# Side-chain swaps in a minibinder against a nickel superoxide dismutase maturation protease

The starting design was a 67-residue minibinder, modelled with its four strands and their loops against the nickel-type superoxide dismutase maturation protease from Actinomycetes. All structures and binding changes described here were computed, not measured.

Target sequence: MILAWPLRIVEVHGPSMVPALRHGDRLVVWLRRPRRMPKVGTVVVVELPDRPLAVKRLAAVDGDRVRLEGDNEFASTDSRTLGALPSTAVRGRVLLRLWPRPGRVPKPVRP

Starting design: DEDSFDNYLLKVTIFRDGEVSTWIFNEADEDMNLPYDGLPDSVILELFKRDKNGNFVVVQTPIPIPQ

The two are predicted to dock like this:
């Protein structure tokens, strides 16, 4: 589907962003590698080694390295175990959750 | 082509059961109306870009999103 360049609709799979995003949530994403990283706290679309594209929260930016963390630390493979990742792992960002309740992606409740 | 979403504004129009809800989403607006709970019949996304003078211009025509 090419809705708009570079907008995409994606579905969340798995629990790594619970409670902010749940399995089955549909998101509007801006699927374009950013030249400048978005604000820390932004939910981003990421490419991890040997894994499908995923969504994680941008936890830190340090030069050309980033830390990416799922909101559910008990169910997320991310920088807590993989360390800092190259900034090119960020393939885009989530703009909003479209379904089941349209709105901004909530800020993390907890840790 | 290095446009980040920061220079854009997204208008979202949701159609459900004969009702229409519209929002404007941008980086600066923390307030966002939540139109309803459930899967829509269709959605139109309209993308606007801020030009160098601060005016919004249409980047693309609306496209319905199938369910």
């Amino acid at each position: 589907m090419i809705l708009a360049w570079p907008l995409r609709i994606v579905e969340v799979h798995g629990p790594s962003m619970v409670p902010a995003l749940r399995h089955g949530d549909r998101l509007v994403v801006w699927l374009r590698r950013p030249r400048r990283m978005p604000k820390v706290g932004t939910v981003v679309v990421v490419e991890l080694p040997d894994r499908p594209l995923a969504v994680k929260r941008l936890a830190a930016v340090d030069g050309d390295r980033v830390r990416l963390e799922g909101d559910n630390e008990f169910a997320s493979t991310d920088s807590r175990t993989l360390g800092a990742l190259p900034s090119t792992a960020v393939r885009g960002r989530v703009l909003l959750r479209l379904w089941p309740r349209p709105g901004r992606v909530p800020k993390p409740v907890r840790p | 082509d290095e446009d980040s979403f920061d220079n854009y504004l997204l208008k979202v129009t949701i159609f459900r059961d004969g009702e229409v809800s519209t929002w404007i989403f941008n980086e600066a607006d923390e307030d966002m109306n939540l139109p309803y709970d459930g899967l829509p019949d269709s959605v139109i996304l309209e993308l606007f870009k801020r030009d160098k003078n601060g005016n919004f211009v249409v980047v693309q025509t609306p496209i319905p999103i199938p369910q």

The interface was largely nonpolar. Binder residues Phe5, Tyr8 and Leu47 gathered around target Trp30, while binder Phe25 lay against target Leu95, Leu96 and Arg104. The binder's Ile14, Trp23 and Leu34 met target Pro102, and its Leu39 and Pro40 rested on target Trp99. Among the polar contacts was a salt bridge from binder Glu27 to target Arg93. Each variant was made from, and ranked against, the best design so far, called the working design.

1. Glutamate in place of Gly38, in a binder loop, was predicted to impair binding. The glycine had shared a backbone hydrogen bond with target Pro100, whereas the variant could not be placed reliably on the target. Glycine allows backbone angles that other residues resist, which this loop may have needed.

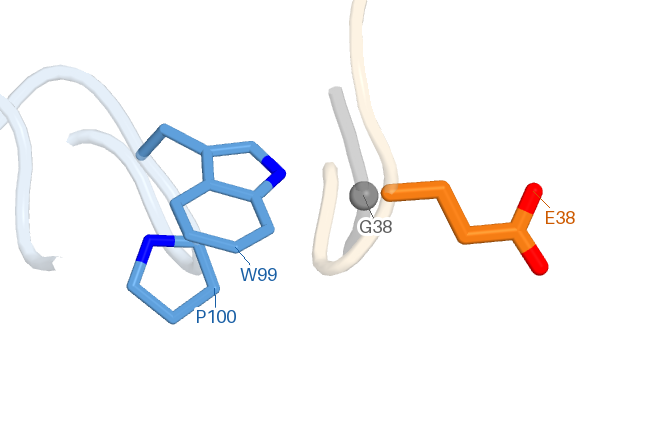
Glutamate (orange, the new side chain) in place of Gly38 (gray, the old residue) near target Trp99 and Pro100 (blue), with the variant laid onto the earlier pose. These views use one predicted model apiece and draw its polar contacts as dashes; only those that persist from model to model count as bonds in the text.

2. With leucine in place of Ser4, predicted affinity fell. This loop serine had only grazed target Trp30, and the variant had no dependable pose, so the contacts did not explain the loss. The starting design remained the working design.

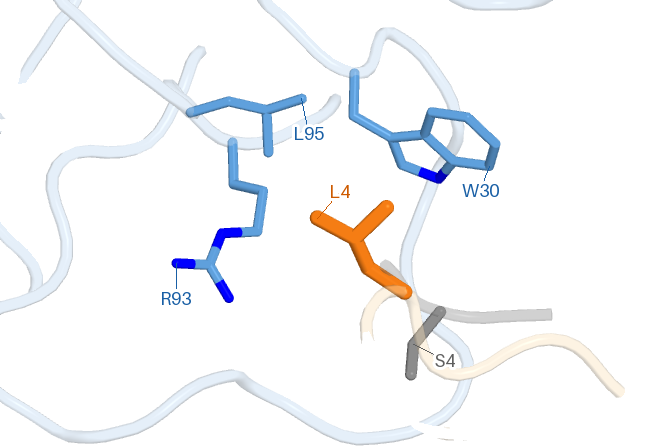
Leucine in place of Ser4, near target Trp30, Arg93 and Leu95.

3. Threonine in place of Leu39 was predicted to improve binding and was carried forward. The loop leucine had leaned on target Trp99; threonine lay against target Pro100 and hydrogen-bonded to its backbone. A small polar side chain probably suited that exposed backbone. Elsewhere, binder Leu47 reached target Leu7, while binder Asn26 and Ile65 let go of target Arg104 and Ile9, respectively.

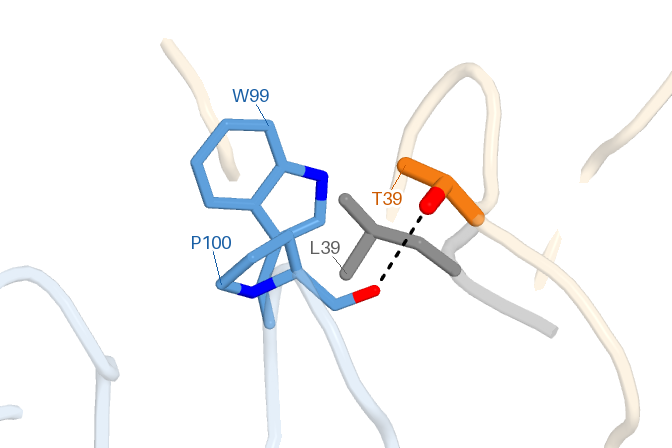
Threonine in place of Leu39 beside target Trp99 and Pro100, with the old binder laid onto the new pose.

4. A variant with methionine in place of Tyr8, in the first strand, and leucine in place of Thr39 was predicted to bind worse. Tyr8 had touched target Trp30 and Thr39 had held target Pro100, but the new pose was too uncertain to interpret. Undoing the threonine swap plausibly contributed, though methionine's share could not be separated.

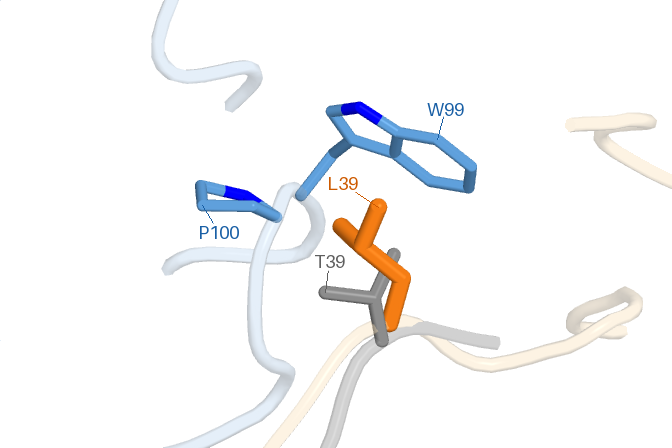
Leucine in place of Thr39, beside target Trp99 and Pro100.

5. Predicted affinity rose with isoleucine in place of Glu27, which entered the working design. By this stage the loop glutamate had no lasting target contact. Isoleucine settled against target Trp30 and its backbone hydrogen-bonded to target Arg93, suggesting that a nonpolar anchor helped seat the loop. Binder Tyr8 also gained target Trp5, and binder Glu30 gained target Lys39, although some packing was lost elsewhere.

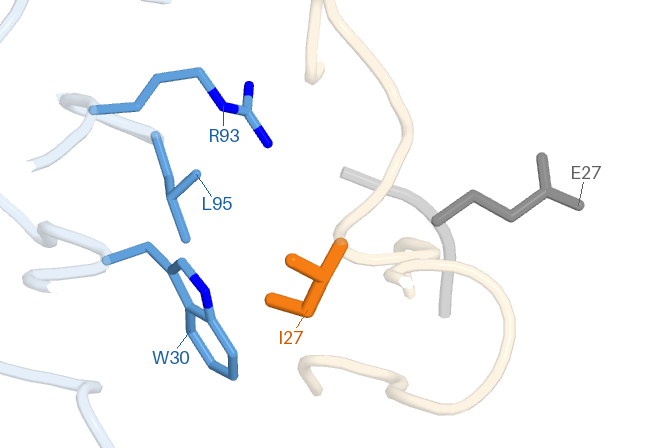
Isoleucine in place of Glu27, with target Trp30, Arg93 and Leu95.

6. Tryptophan in place of Leu34 made predicted binding much weaker. The ring kept this loop position's contacts with target Leu96 and Gly103 and added Pro102. However, binder Ile27 and Asp29 lost their backbone hydrogen bonds to target Arg93, and binder Leu10 left target Leu7. The extra bulk may have displaced other parts of the interface.

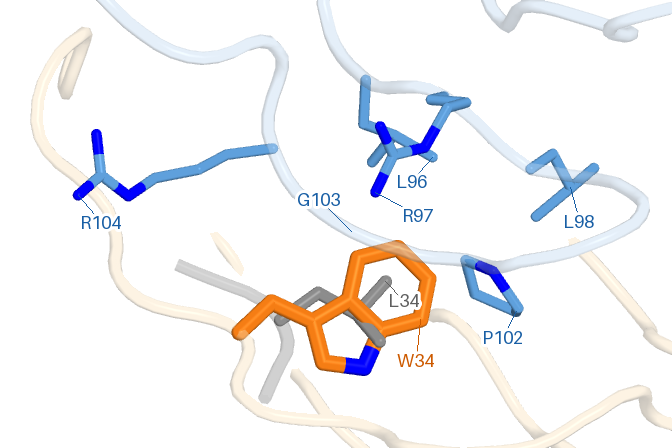
Tryptophan in place of Leu34, among target residues including Leu96, Pro102 and Gly103.

7. Tyrosine in place of Asp3 left predicted affinity about level and was not kept. The loop aspartate had merely brushed target Arg35, while tyrosine lay on target Trp5. An aromatic contact so near the binder's end, where chains are often mobile, may have been worth little.

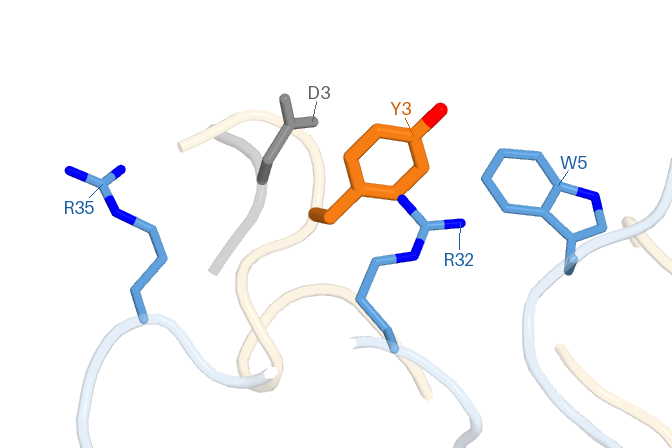
Tyrosine in place of Asp3, near target Trp5, Arg32 and Arg35.

8. With glutamate in place of Phe5, predicted binding was much stronger, and the variant became the working design. Like phenylalanine, the loop glutamate rested on target Trp30, but it also formed a salt bridge with target Arg93. Its methylene groups apparently preserved the packing while its carboxylate met the neighbouring charge. Binder Asp3 gained a backbone hydrogen bond to target Arg32, and binder Glu30 added contacts with target Pro38 and the Lys39 backbone.

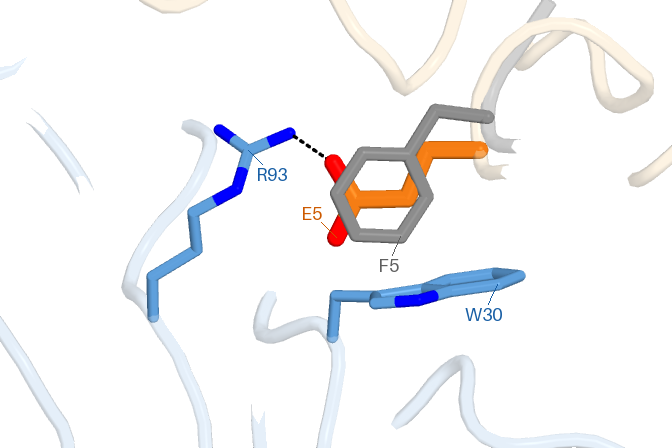
Glutamate in place of Phe5, beside target Trp30 and Arg93.

9. Threonine in place of Ile27 was expected to hurt binding greatly. It retained the contact with target Trp30 and the backbone bond to target Arg93, although binder Glu30 lost its hold on target Pro38 and the Lys39 backbone. The local contacts did not explain so large a drop; perhaps the smaller, more polar threonine covered the tryptophan less well.

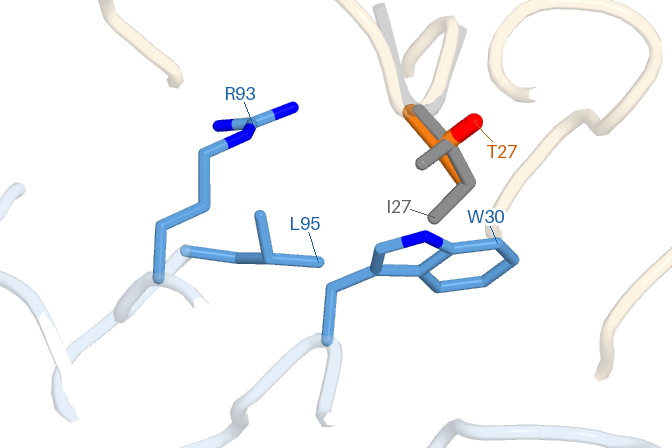
Threonine in place of Ile27, with target Trp30, Arg93 and Leu95.

10. Predicted affinity fell steeply with lysine in place of Glu30. The loop glutamate had lain along target Pro38 and Lys39, hydrogen-bonding to the latter's backbone. The variant adopted a different pose, with its lysine close to the likewise positive target Arg26. Repulsion from this arginine-rich target was a plausible cause.

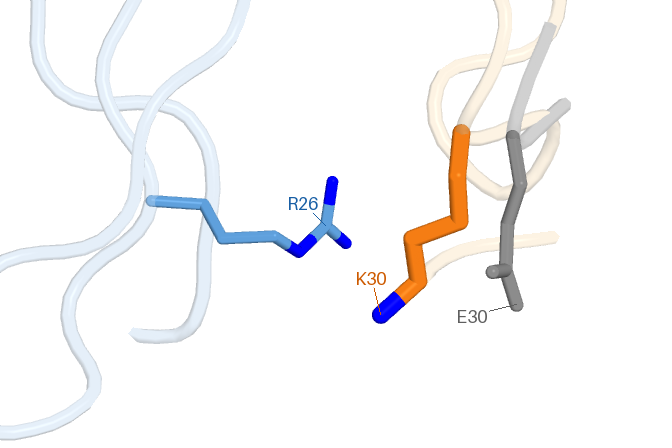
Lysine in place of Glu30 near target Arg26, with the old binder laid onto the new pose.

11. Alanine in place of Asp1 made no appreciable difference to predicted binding, and aspartate stayed. A salt bridge to target Arg35 disappeared, and alanine found no regular partner. Charge pairs at a chain's tip compete with water, which may explain why this one counted for little.

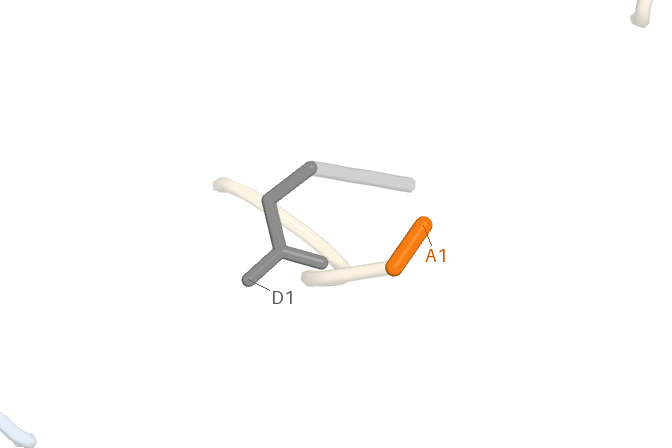
Alanine in place of Asp1, with the old binder laid onto the new pose and no target residue near enough to draw.

12. Tyrosine in place of Asp31 was predicted to impair binding. The loop aspartate had formed salt bridges with target Arg104 and Lys107. Tyrosine lay against Arg104 and hydrogen-bonded to it, but a neutral ring seemed a poor substitute for an acid at this basic patch. Binder Glu30 also traded its contacts with target Pro38 and the Lys39 backbone for a salt bridge to that lysine.

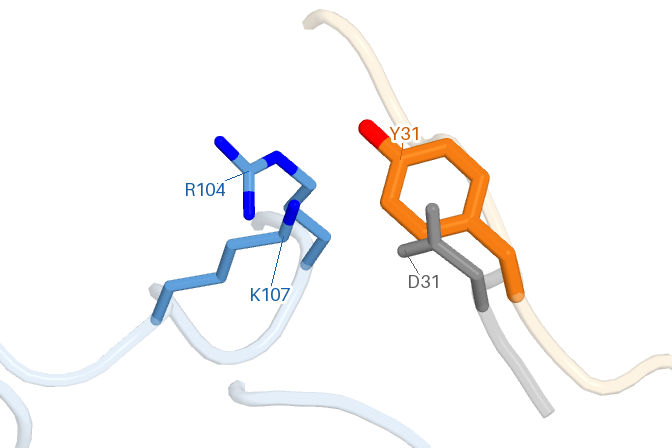
Tyrosine in place of Asp31, beside target Arg104 and Lys107.

13. The variant with tryptophan in place of Asp31 was predicted to bind worse. The salt bridges gave way to simple packing against target Arg104, and binder Glu30 rearranged as it had with tyrosine. Together, the two aromatic swaps suggested that negative charge or small size mattered more here than added surface.

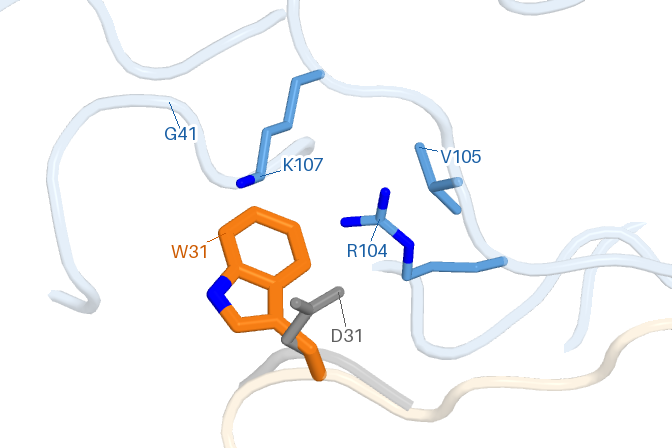
Tryptophan in place of Asp31, with target Gly41, Arg104, Val105 and Lys107.

14. With asparagine in place of Tyr8, predicted binding was far weaker. From the first strand, tyrosine had spanned target Trp5 and Trp30. Asparagine scarcely reached Trp30, and binder Gln60 also lost target Trp5. The short amide was probably unable to fill the space that the ring had occupied between the tryptophans.

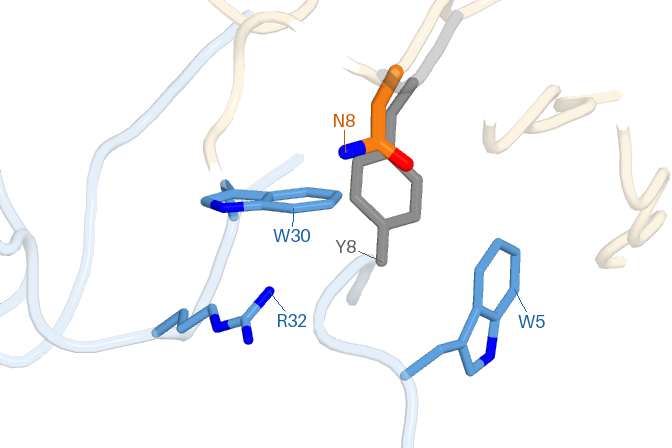
Asparagine in place of Tyr8, near target Trp5, Trp30 and Arg32.

15. Leucine in place of Phe25, together with isoleucine in place of Gln60, was expected to hurt binding. On the second strand, leucine kept the contact with target Leu96; on the fourth, isoleucine added target Leu3 and Leu7 to the existing Trp5 contact. Binder Glu5 gained a hydrogen bond to target Trp30, but binder Asp31 lost its bridge to target Arg104, and binder Thr39 left target Trp99. Neither swap could be blamed alone.

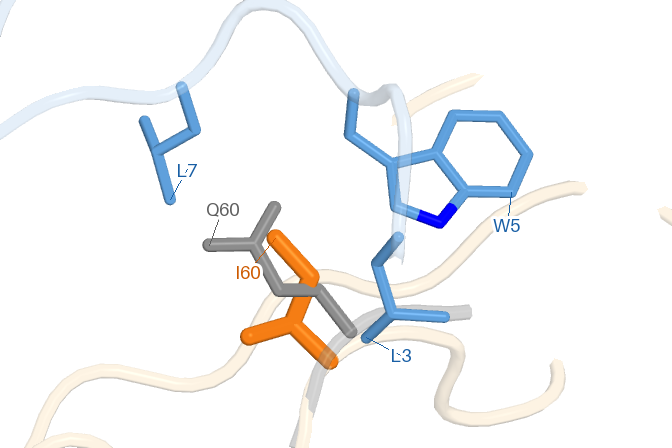
Isoleucine in place of Gln60, with target Leu3, Trp5 and Leu7.

16. Predicted affinity held about steady with proline in place of Glu30, which was not adopted. The contacts with target Pro38 and Lys39 vanished, as did binder Asp31's salt bridges. New contacts from binder Asn33, Leu34 and Pro40 to target Arg104, Pro102 and Trp99, respectively, may have compensated. Glutamate thus appeared dispensable, implying that the lysine variant had suffered more from what was added than from what was removed.

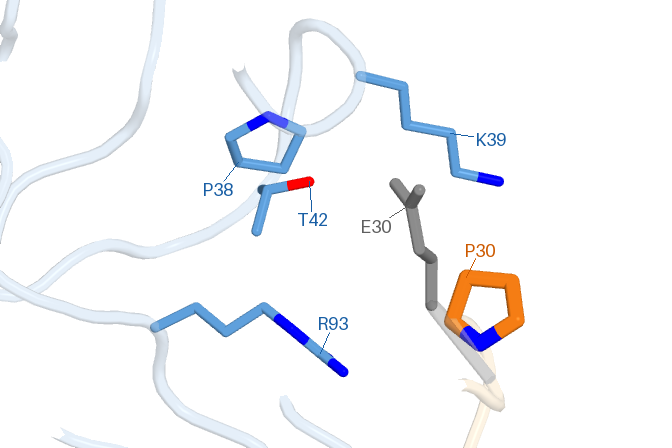
Proline in place of Glu30, near target Pro38, Lys39, Thr42 and Arg93.

17. Leucine in place of Pro62, together with tryptophan in place of Pro64, was predicted to improve binding, and both were kept. Neither fourth-strand proline had engaged the target consistently. Leucine now lay across target Leu7, Arg8 and Ile9, and tryptophan against target Arg26, Leu98 and Trp99, although binder Asp31 lost target Lys107. Added nonpolar burial may have helped, as may removing prolines, which fit strands poorly. The credit belonged to the pair.

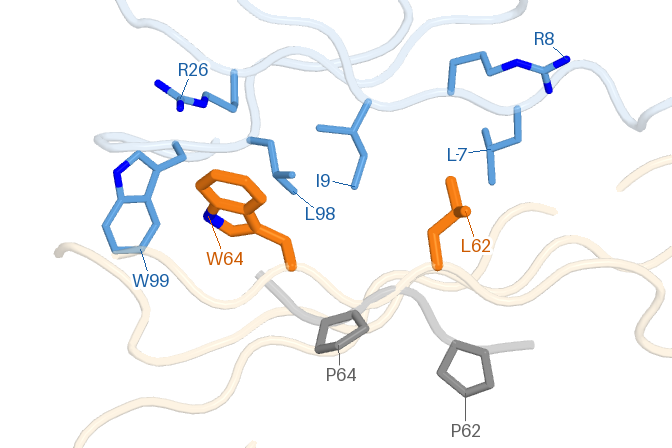
Leucine in place of Pro62 and tryptophan in place of Pro64, with target Leu7, Arg8, Ile9, Arg26, Leu98 and Trp99.

18. With aspartate in place of Pro40 and tyrosine in place of Leu47, predicted affinity fell sharply. The loop proline had rested on target Trp99 and Pro102; aspartate instead hydrogen-bonded to Trp99 and, backbone to backbone, to target Pro100. On the third strand, tyrosine kept target Leu7 and Trp30 but exchanged Trp5 for Pro6. Binder Tyr8 lost target Trp5, and binder Phe25 lost target Leu96. The new hydrogen bonds apparently did not repay the disturbed packing, though neither swap was tested alone.

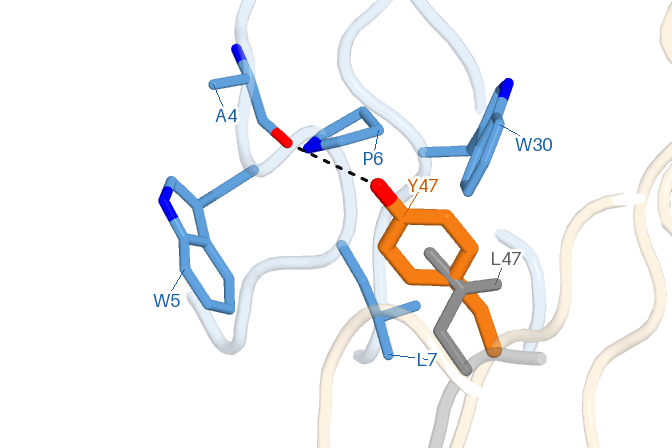
Tyrosine in place of Leu47, with target Ala4, Trp5, Pro6, Leu7 and Trp30.

The best design overall was variant 17, which carried Glu5, Ile27, Thr39, Leu62 and Trp64. It was predicted to bind far better than the starting design, and its interface was modelled with confidence.

Final design: DEDSEDNYLLKVTIFRDGEVSTWIFNIADEDMNLPYDGTPDSVILELFKRDKNGNFVVVQTLIWIPQ

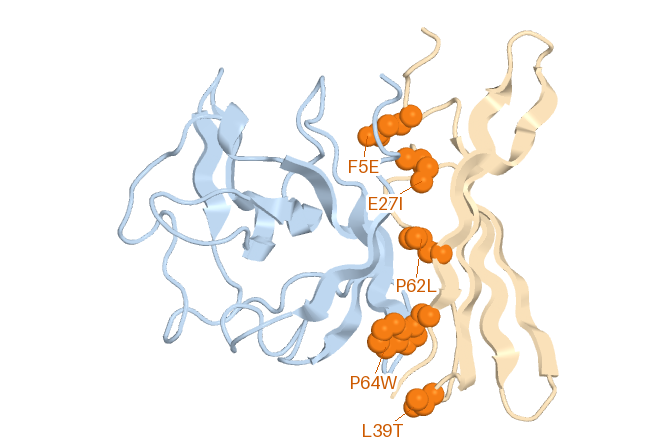
The final complex, with the target pale blue, the binder pale orange and the side chains that differ from the start as orange spheres.

Taken together, the predictions favored a binder that covered the target's tryptophans and nearby aliphatic residues with well-fitted side chains. Around target Trp5 and Trp30, that meant an aromatic ring at binder position 8 and a branched nonpolar residue at 27. Along target Leu96 to Gly103, it meant leucine at binder position 34 and a small hydrogen-bonding residue at 39. Leucine and tryptophan at binder positions 62 and 64 extended the coverage as a pair. Binder Phe25, Pro40, Leu47 and Gln60 also lined the interface, but were changed only in paired swaps.

The predictions also favored acids at binder positions 5 and 31, facing target Arg93 and Arg104, whereas those at 1, 3 and 30 could be replaced by the neutral residues tried. On the binder, they argued against lysine at 30, aromatic rings at 31, tryptophan at 34, small polar residues at 8 or 27 and, with less structural explanation, leucine at 4 or glutamate in place of Gly38.